# Minibinder designs against a DUF985 protein

The target was a DUF985 domain-containing protein from Actinomycetes.

Target sequence: MNSHESDEQDGTATAEALAAHFSLTPLPREGGRFRRLWAGPPRADGRPEGTAIVMLLTASPDDYSALHRLPSDEIWHHYLGDPLHLLLLHPDGTATTPVLGPDVLGAGQHVQLTVPAGTWMGARVAPGGAWTLFGCTMAPGYTDAGYEHGDAEALARAHPRHAATIRELGR

Starting binder, 72 residues: EIKVKKLYIILRDKEGNIKKEDLLPNFGIEGKVITEDDKSKLKEYIEYYEKKGYKVSFVIEDEKGNRYFLEV

The two are predicted to dock like this:
Amino acid sequence: MNSHESDEQDGTATAEALAAHFSLTPLPREGGRFRRLWAGPPRADGRPEGTAIVMLLTASPDDYSALHRLPSDEIWHHYLGDPLHLLLLHPDGTATTPVLGPDVLGAGQHVQLTVPAGTWMGARVAPGGAWTLFGCTMAPGYTDAGYEHGDAEALARAHPRHAATIRELGR
Amino acid sequence: EIKVKKLYIILRDKEGNIKKEDLLPNFGIEGKVITEDDKSKLKEYIEYYEKKGYKVSFVIEDEKGNRYFLEV
């Protein structure tokens, strides 16, 4: 019984089992489901010394990391599942499209990818994939005050070569 | 003033099924009083789940285990 429907249902069941295992909850603005598994002690300014989250994205049309920007570097880590396609809009006006995933030597995927502070970032499970479990770490740690949600129309106007992808990663 | 030990979101679907999730790990406010900024973040959860057809309420639990509905 190796039907295409059966494989998709198995992928969905696995993703939901992972979400339950980690007690993942949604990020209403960014998208996806996550849990903060670690936060270091607070600094004098109140930010944690560092934070680490686990996060899940699936192939569902709504289930992507919407374009956003952070004031500190964020490191993305591939853990399990399918590759994850990122769009990075850099402060110098350039754009890159790295892939987070395990195929380092063949496809040039990244198992660990640093997104520098001030870079707009968004992500979606690779075409044909079902789900990606990954991590994000920051030092200094994440705070809601640092989160900047992307204006997809403004970003699309600023980056016309990537406008369609920017709109698909808008929320 | 209630110092938060647990922060539950309660989701009721149209069929009356209830789901409960602890959001506190994602807020970083253990041992603190809920602020207006925290309530603004909770309103984002309301919008998110109402679009999916849920009715949403919030419950906080203090260090003594007393539970209170949180008006958002």

The target's site comprised a stretch from Ser23 to Arg29, a strand carrying Phe34 to Arg36, and a patch from Tyr142 to Ala145. In a loop of the starting binder, Asn26 hydrogen-bonded to target Thr25 and the Arg36 backbone. The binder's first helix laid Glu44, Tyr45, Tyr48 and Tyr49 across target Pro26, Pro28 and Arg29.

All structures and binding effects here were computed, not measured, and may be mistaken.

## Design 1: Leu23Glu

Bearing the Leu23Glu substitution, the binder was predicted to bind less strongly. Leucine, on the binder's second strand, had rested against target Thr25, whereas glutamate found no stable partner. The binder shifted, and its Asn26 lost its hold on target Thr25, Phe34 and Arg36. A new salt bridge from binder Glu44 to target Arg29 apparently did not compensate. The starting design remained the running best.

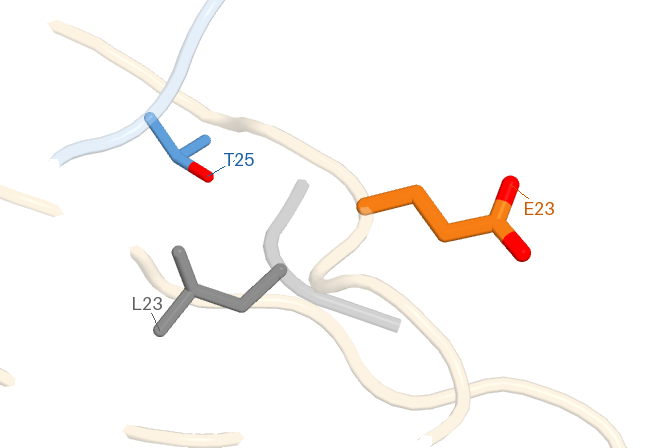
Leu23Glu beside target Thr25, with the old side chain gray, the new one orange and the target blue. Only one of the repeated predictions is pictured each time, with dashes for its possible hydrogen bonds; the text follows the consensus of the predictions, so the two can differ.

## Design 2: Ser40His, Lys41Phe, Phe69Asn

What Ser40His, Lys41Phe and Phe69Asn did to predicted binding was strengthen it. On the helix, His40 hydrogen-bonded to target Asp144, which serine had not engaged. Phe41 gave up lysine's salt bridge to Asp144 and nestled against target Pro28, Phe34 and Asp144, a partly nonpolar surface that plausibly suited a ring. The binder moved, bringing its Asp37 onto target Thr143 and Asp144. Position 69, on the fourth strand, stayed outside the interface. No change could be credited alone, and all three were kept.

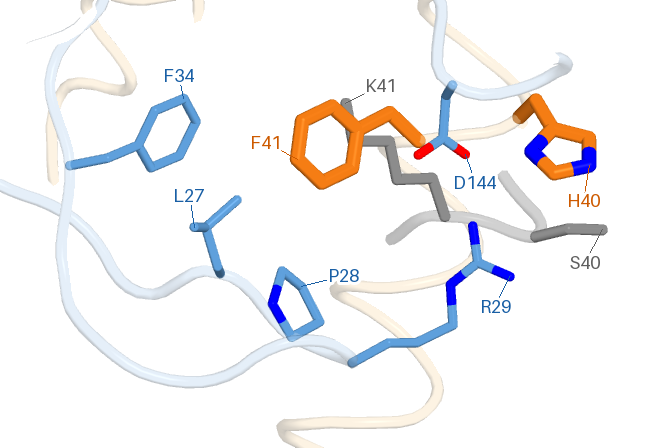
Lys41Phe and Ser40His with target Leu27, Pro28, Arg29, Phe34 and Asp144.

## Design 3: Ile29Lys

As for Ile29Lys, the binder ended up binding better in the prediction. The loop isoleucine had only grazed target Arg36, lysine made no lasting contact, and binder Asn26 lost its hydrogen bond to target Thr25. The contacts did not explain the gain. Lys29 was carried forward.

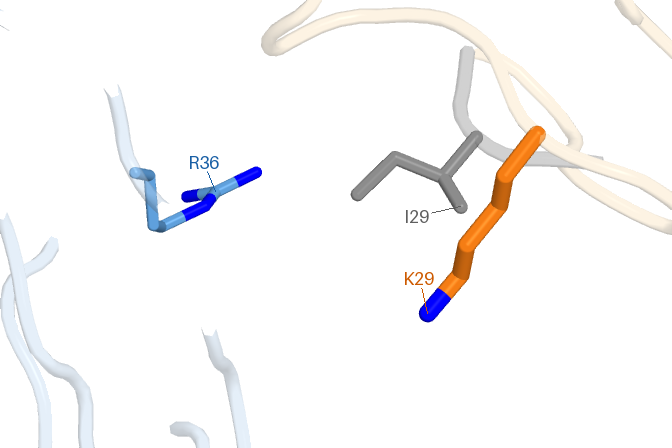
Ile29Lys near target Arg36.

## Design 4: Ile18Glu, Leu23Glu, Val33Pro, Glu44Asp

Due to Ile18Glu, Leu23Glu, Val33Pro and Glu44Asp, the modelled interaction was reinforced. The shorter Asp44 retained glutamate's contact with target Pro28 and salt bridge to Arg29. Loop positions 18 and 33 stayed off the target, and position 23 now only brushed Thr25 with either side chain, perhaps why glutamate was tolerated this time. Binder Asn26 gained hydrogen bonds to target Thr25 and the Phe34 backbone while losing some contact with Arg36. The cause was not isolated, and all four changes entered the running best.

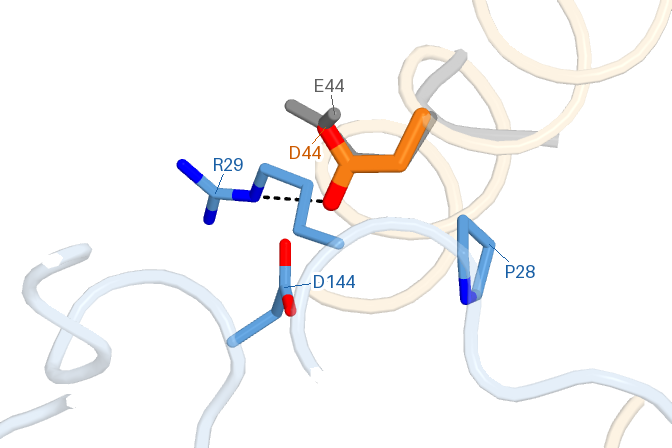
Glu44Asp with target Pro28, Arg29 and Asp144.

## Design 5: Asn26Arg, Asp37Glu, His40Asn, Tyr48Phe

Once Asn26Arg, Asp37Glu, His40Asn and Tyr48Phe were made, the predicted interaction was severely undermined. The binder could not be placed reliably, so its new contacts were unknown. Asn26 had hydrogen-bonded to the target's strands, Asp37 and His40 to the Asp144 patch, and Tyr48 had covered target Pro26 and Pro28. Altering the reach of several polar side chains may have broken that fit. The set was discarded.

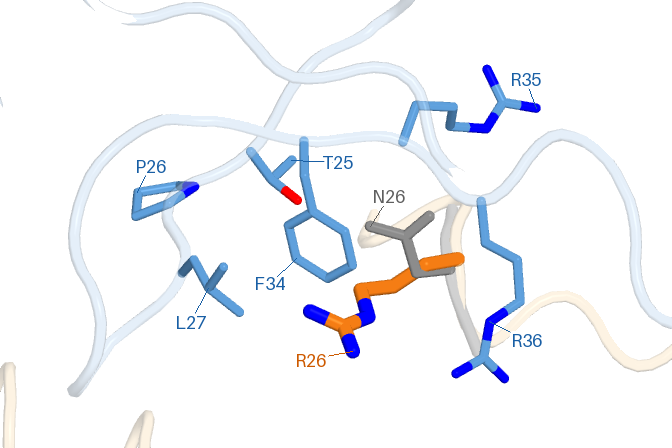
Asn26Arg laid onto the earlier design's pose, with target Thr25 to Leu27 and Phe34 to Arg36.

## Design 6: Val59Ile

Bearing Val59Ile, the binder was expected to bind with roughly unchanged strength. Neither side chain at this third-strand position engaged the target, so the extra carbon probably mattered little. Valine was retained.

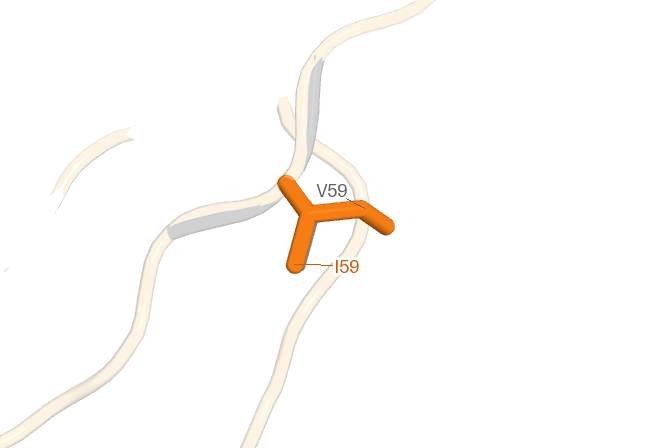
Val59Ile, with no target residue near enough to draw.

## Design 7: Asn26Asp, His40Ser, Asp44Leu

What Asn26Asp, His40Ser and Asp44Leu did to computed binding was weaken it greatly. Asp26, lacking asparagine's hydrogen-donating amide, kept only the bond to the target's Arg36 backbone. Ser40 did not reach target Asp144, Leu44 could form no salt bridge with target Arg29, and binder Asp37 lost contact with target Thr143 and Asp144. Any of these losses could have contributed, and the running best stood.

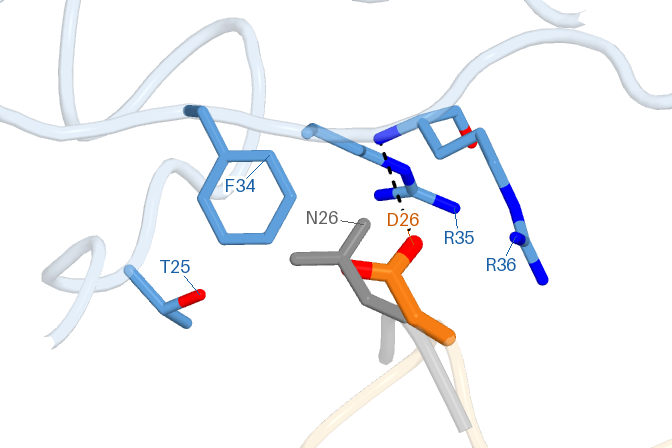
Asn26Asp with target Thr25, Phe34, Arg35 and Arg36.

## Design 8: Asp44Leu

As for Asp44Leu alone, the binder ended up with far worse predicted binding. Leucine still lay against target Pro28 and Arg29, but the salt bridge disappeared, as did the bond from binder Asn26 to the target's Phe34 backbone. A bulky, branched hydrocarbon may have fitted poorly between target Arg29 and Asp144, although this design could not separate shape from charge. Aspartate stayed.

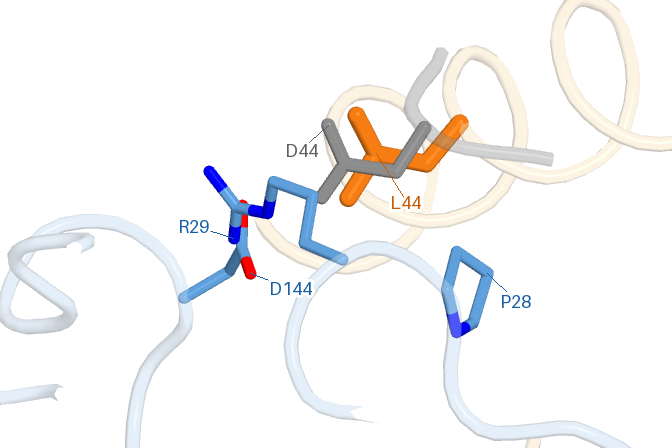
Asp44Leu with target Pro28, Arg29 and Asp144.

## Design 9: Phe41Thr

Due to Phe41Thr, the computed interaction was much weaker. Threonine hydrogen-bonded to target Asp144 but gave up the ring's contacts with Leu27 and Phe34, and binder His40 lost its own bond to Asp144. A small polar group seemed a poor substitute for nonpolar coverage, and the change was dropped.

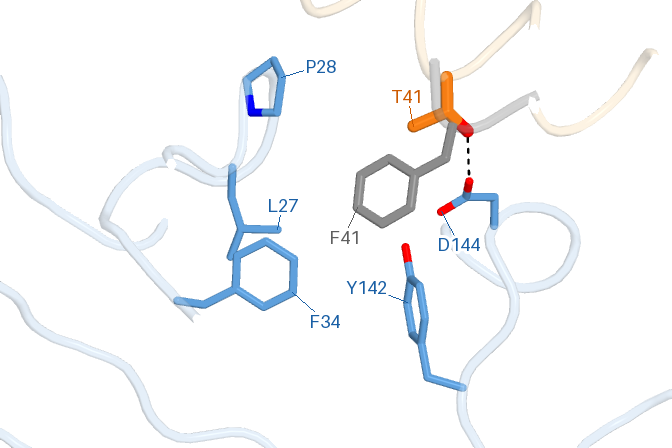
Phe41Thr with target Leu27, Pro28, Phe34, Tyr142 and Asp144.

## Design 10: Leu24Lys

Once Leu24Lys was made, predicted binding fell sharply. The loop leucine had leaned on target Thr25, while lysine had no steady partner. Nearby, binder Asn26 lost its bonds to target Thr25 and Phe34, suggesting that leucine helped seat the loop. Leu24 was retained.

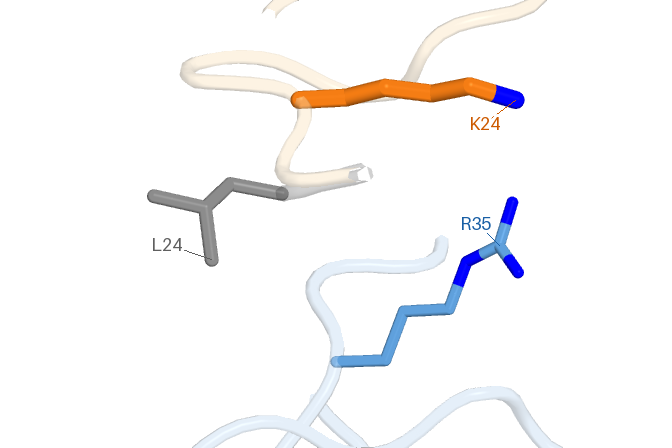
Leu24Lys near target Arg35, with the old binder laid onto the new pose.

## Design 11: Glu23Tyr, Leu24Tyr, Tyr45Asn

Bearing Glu23Tyr, Leu24Tyr and Tyr45Asn, the binder was predicted to bind far less strongly, and no dependable arrangement of the complex emerged. Tyr45 had hydrogen-bonded to the target's Pro26 backbone and rested on Pro28, and asparagine was probably too short to do both. Replacing Leu24 beside target Thr25 may also have hurt. None of the changes was kept.

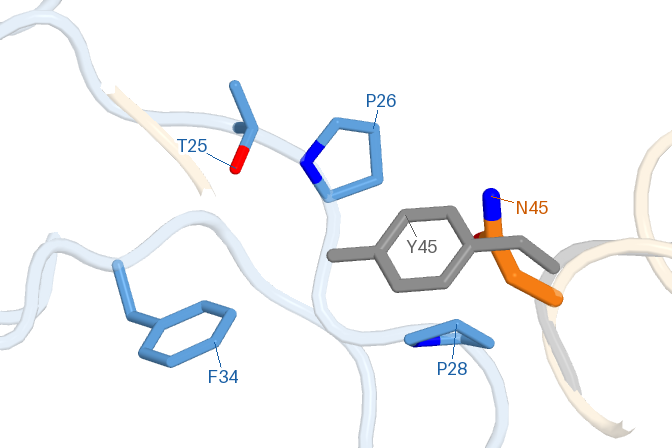
Tyr45Asn laid onto the earlier design's pose, with target Thr25, Pro26, Pro28 and Phe34.

## Design 12: Phe41Tyr

What Phe41Tyr did to modelled binding was weaken it severely. Tyrosine touched target Tyr142 and Asp144 but left Leu27 and Phe34, and binder Asn26 lost its bond to the Phe34 backbone. The added hydroxyl may have displaced the ring from its nonpolar seat. Phenylalanine stayed.

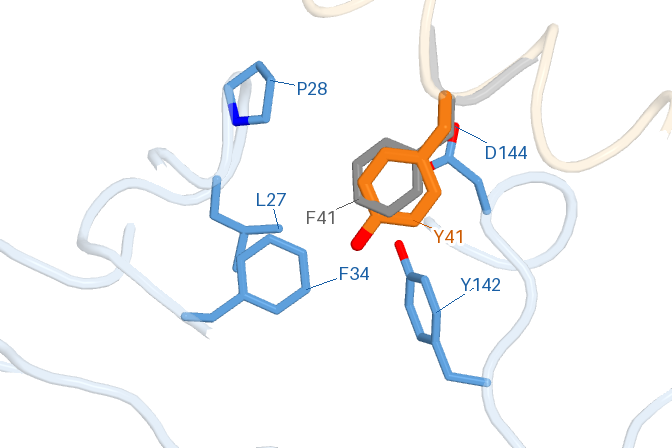
Phe41Tyr with target Leu27, Pro28, Phe34, Tyr142 and Asp144.

## Design 13: Asn26Pro, Phe41Met, Asp44Glu

As for Asn26Pro, Phe41Met and Asp44Glu, the binder was expected to bind far worse. Its new proline touched target Phe34 but made none of asparagine's hydrogen bonds, and Met41 reached only target Asp144. Glu44 reproduced aspartate's contacts, so the other two changes were the likelier causes. The running best was unchanged.

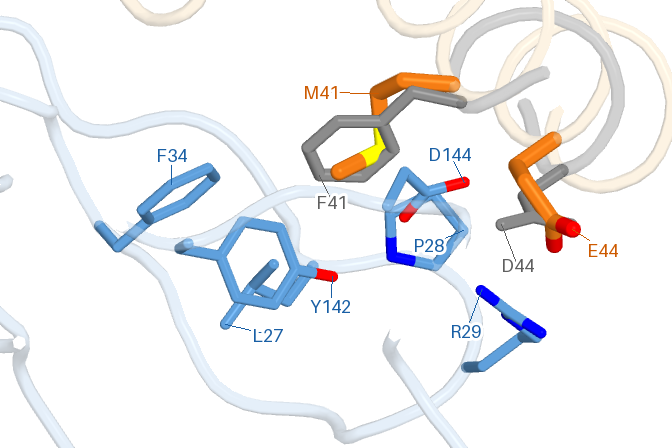
Phe41Met and Asp44Glu with target Leu27, Pro28, Arg29, Phe34, Tyr142 and Asp144.

## Design 14: Asp44Ala, Glu50Lys, Val56Ala

Due to Asp44Ala, Glu50Lys and Val56Ala, the predicted interaction was reinforced. Alanine still touched target Pro28 and Arg29, losing the salt bridge but also removing a negative charge near target Asp144. Binder Phe41 extended its contacts to target Pro28 and Tyr142. The salt bridge thus appeared dispensable, pointing to bulk as leucine's earlier problem. Positions 50, on the helix, and 56, on the third strand, stayed off the target, though their contribution could not be excluded. All three changes were kept.

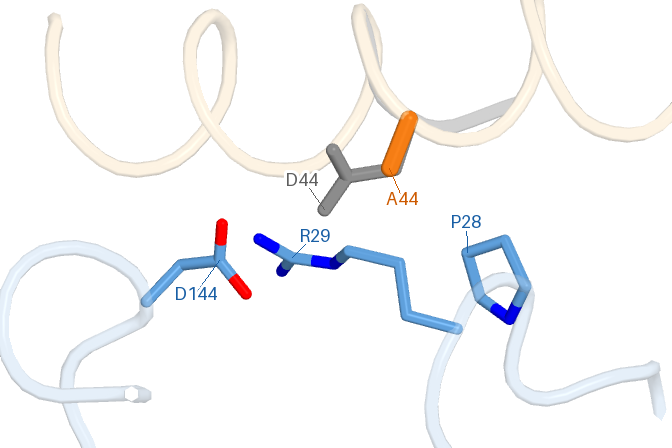
Asp44Ala with target Pro28, Arg29 and Asp144.

## Design 15: Glu23Tyr, Pro25Arg, Ala44Val, Tyr48His

Once Glu23Tyr, Pro25Arg, Ala44Val and Tyr48His were made, the computed interaction was badly undermined, leaving the binder's placement uncertain. Binder Pro25 had lain against target Arg35, which might repel an arginine. Valine added branching at position 44, and His48 offered the target's prolines a smaller, more polar ring. These possible causes could not be separated, and the set was dropped.

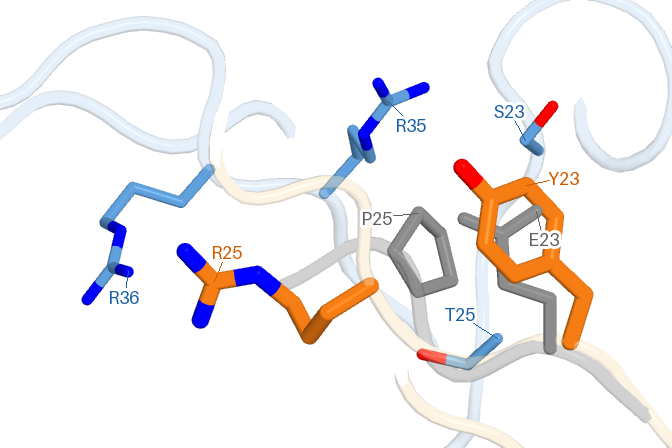
Pro25Arg and Glu23Tyr laid onto the earlier design's pose, with target Ser23, Thr25, Arg35 and Arg36.

## The overall best and the target's preferences

Design 14 was the overall best, with far better predicted binding than the start. It carried Ile18Glu, Leu23Glu, Ile29Lys, Val33Pro, Ser40His, Lys41Phe, Glu44Ala, Glu50Lys, Val56Ala and Phe69Asn.

Final sequence: EIKVKKLYIILRDKEGNEKKEDELPNFGKEGKPITEDDKHFLKAYIEYYKKKGYKASFVIEDEKGNRYNLEV

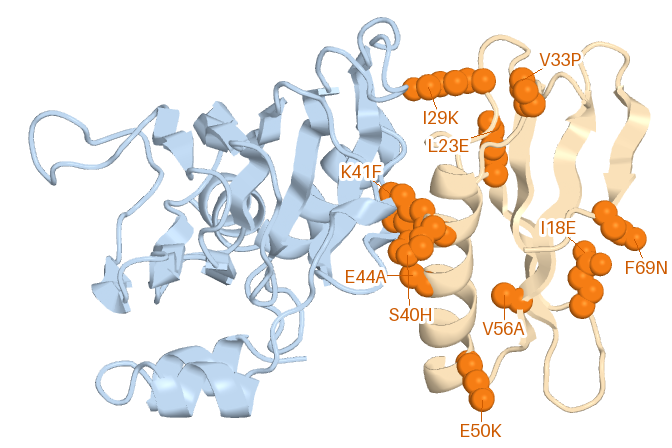
The final complex, with the target pale blue, the binder pale orange and side chains that differ from the start as orange spheres.

In the binder's loop, the predictions favored nonpolar Leu24 against target Thr25, Pro25 against target Arg35, and an Asn26 amide bonding to target Thr25 and the Arg36 backbone. On the helix, they favored Phe41 on the surface around target Leu27 and Phe34, with Asp37 and His40 hydrogen-bonding to the Asp144 patch. Binder position 44 accommodated alanine or an acidic residue, while Tyr45 and Tyr48 covered the target's prolines.

Single changes argued against lysine at binder position 24, threonine or tyrosine at 41, and leucine at 44. Support for Pro25, Asn26, Asp37, His40 and the two tyrosines was less direct, since they were only changed alongside other residues. Overall, the predictions favored close nonpolar fit and preserved hydrogen bonds over salt bridges.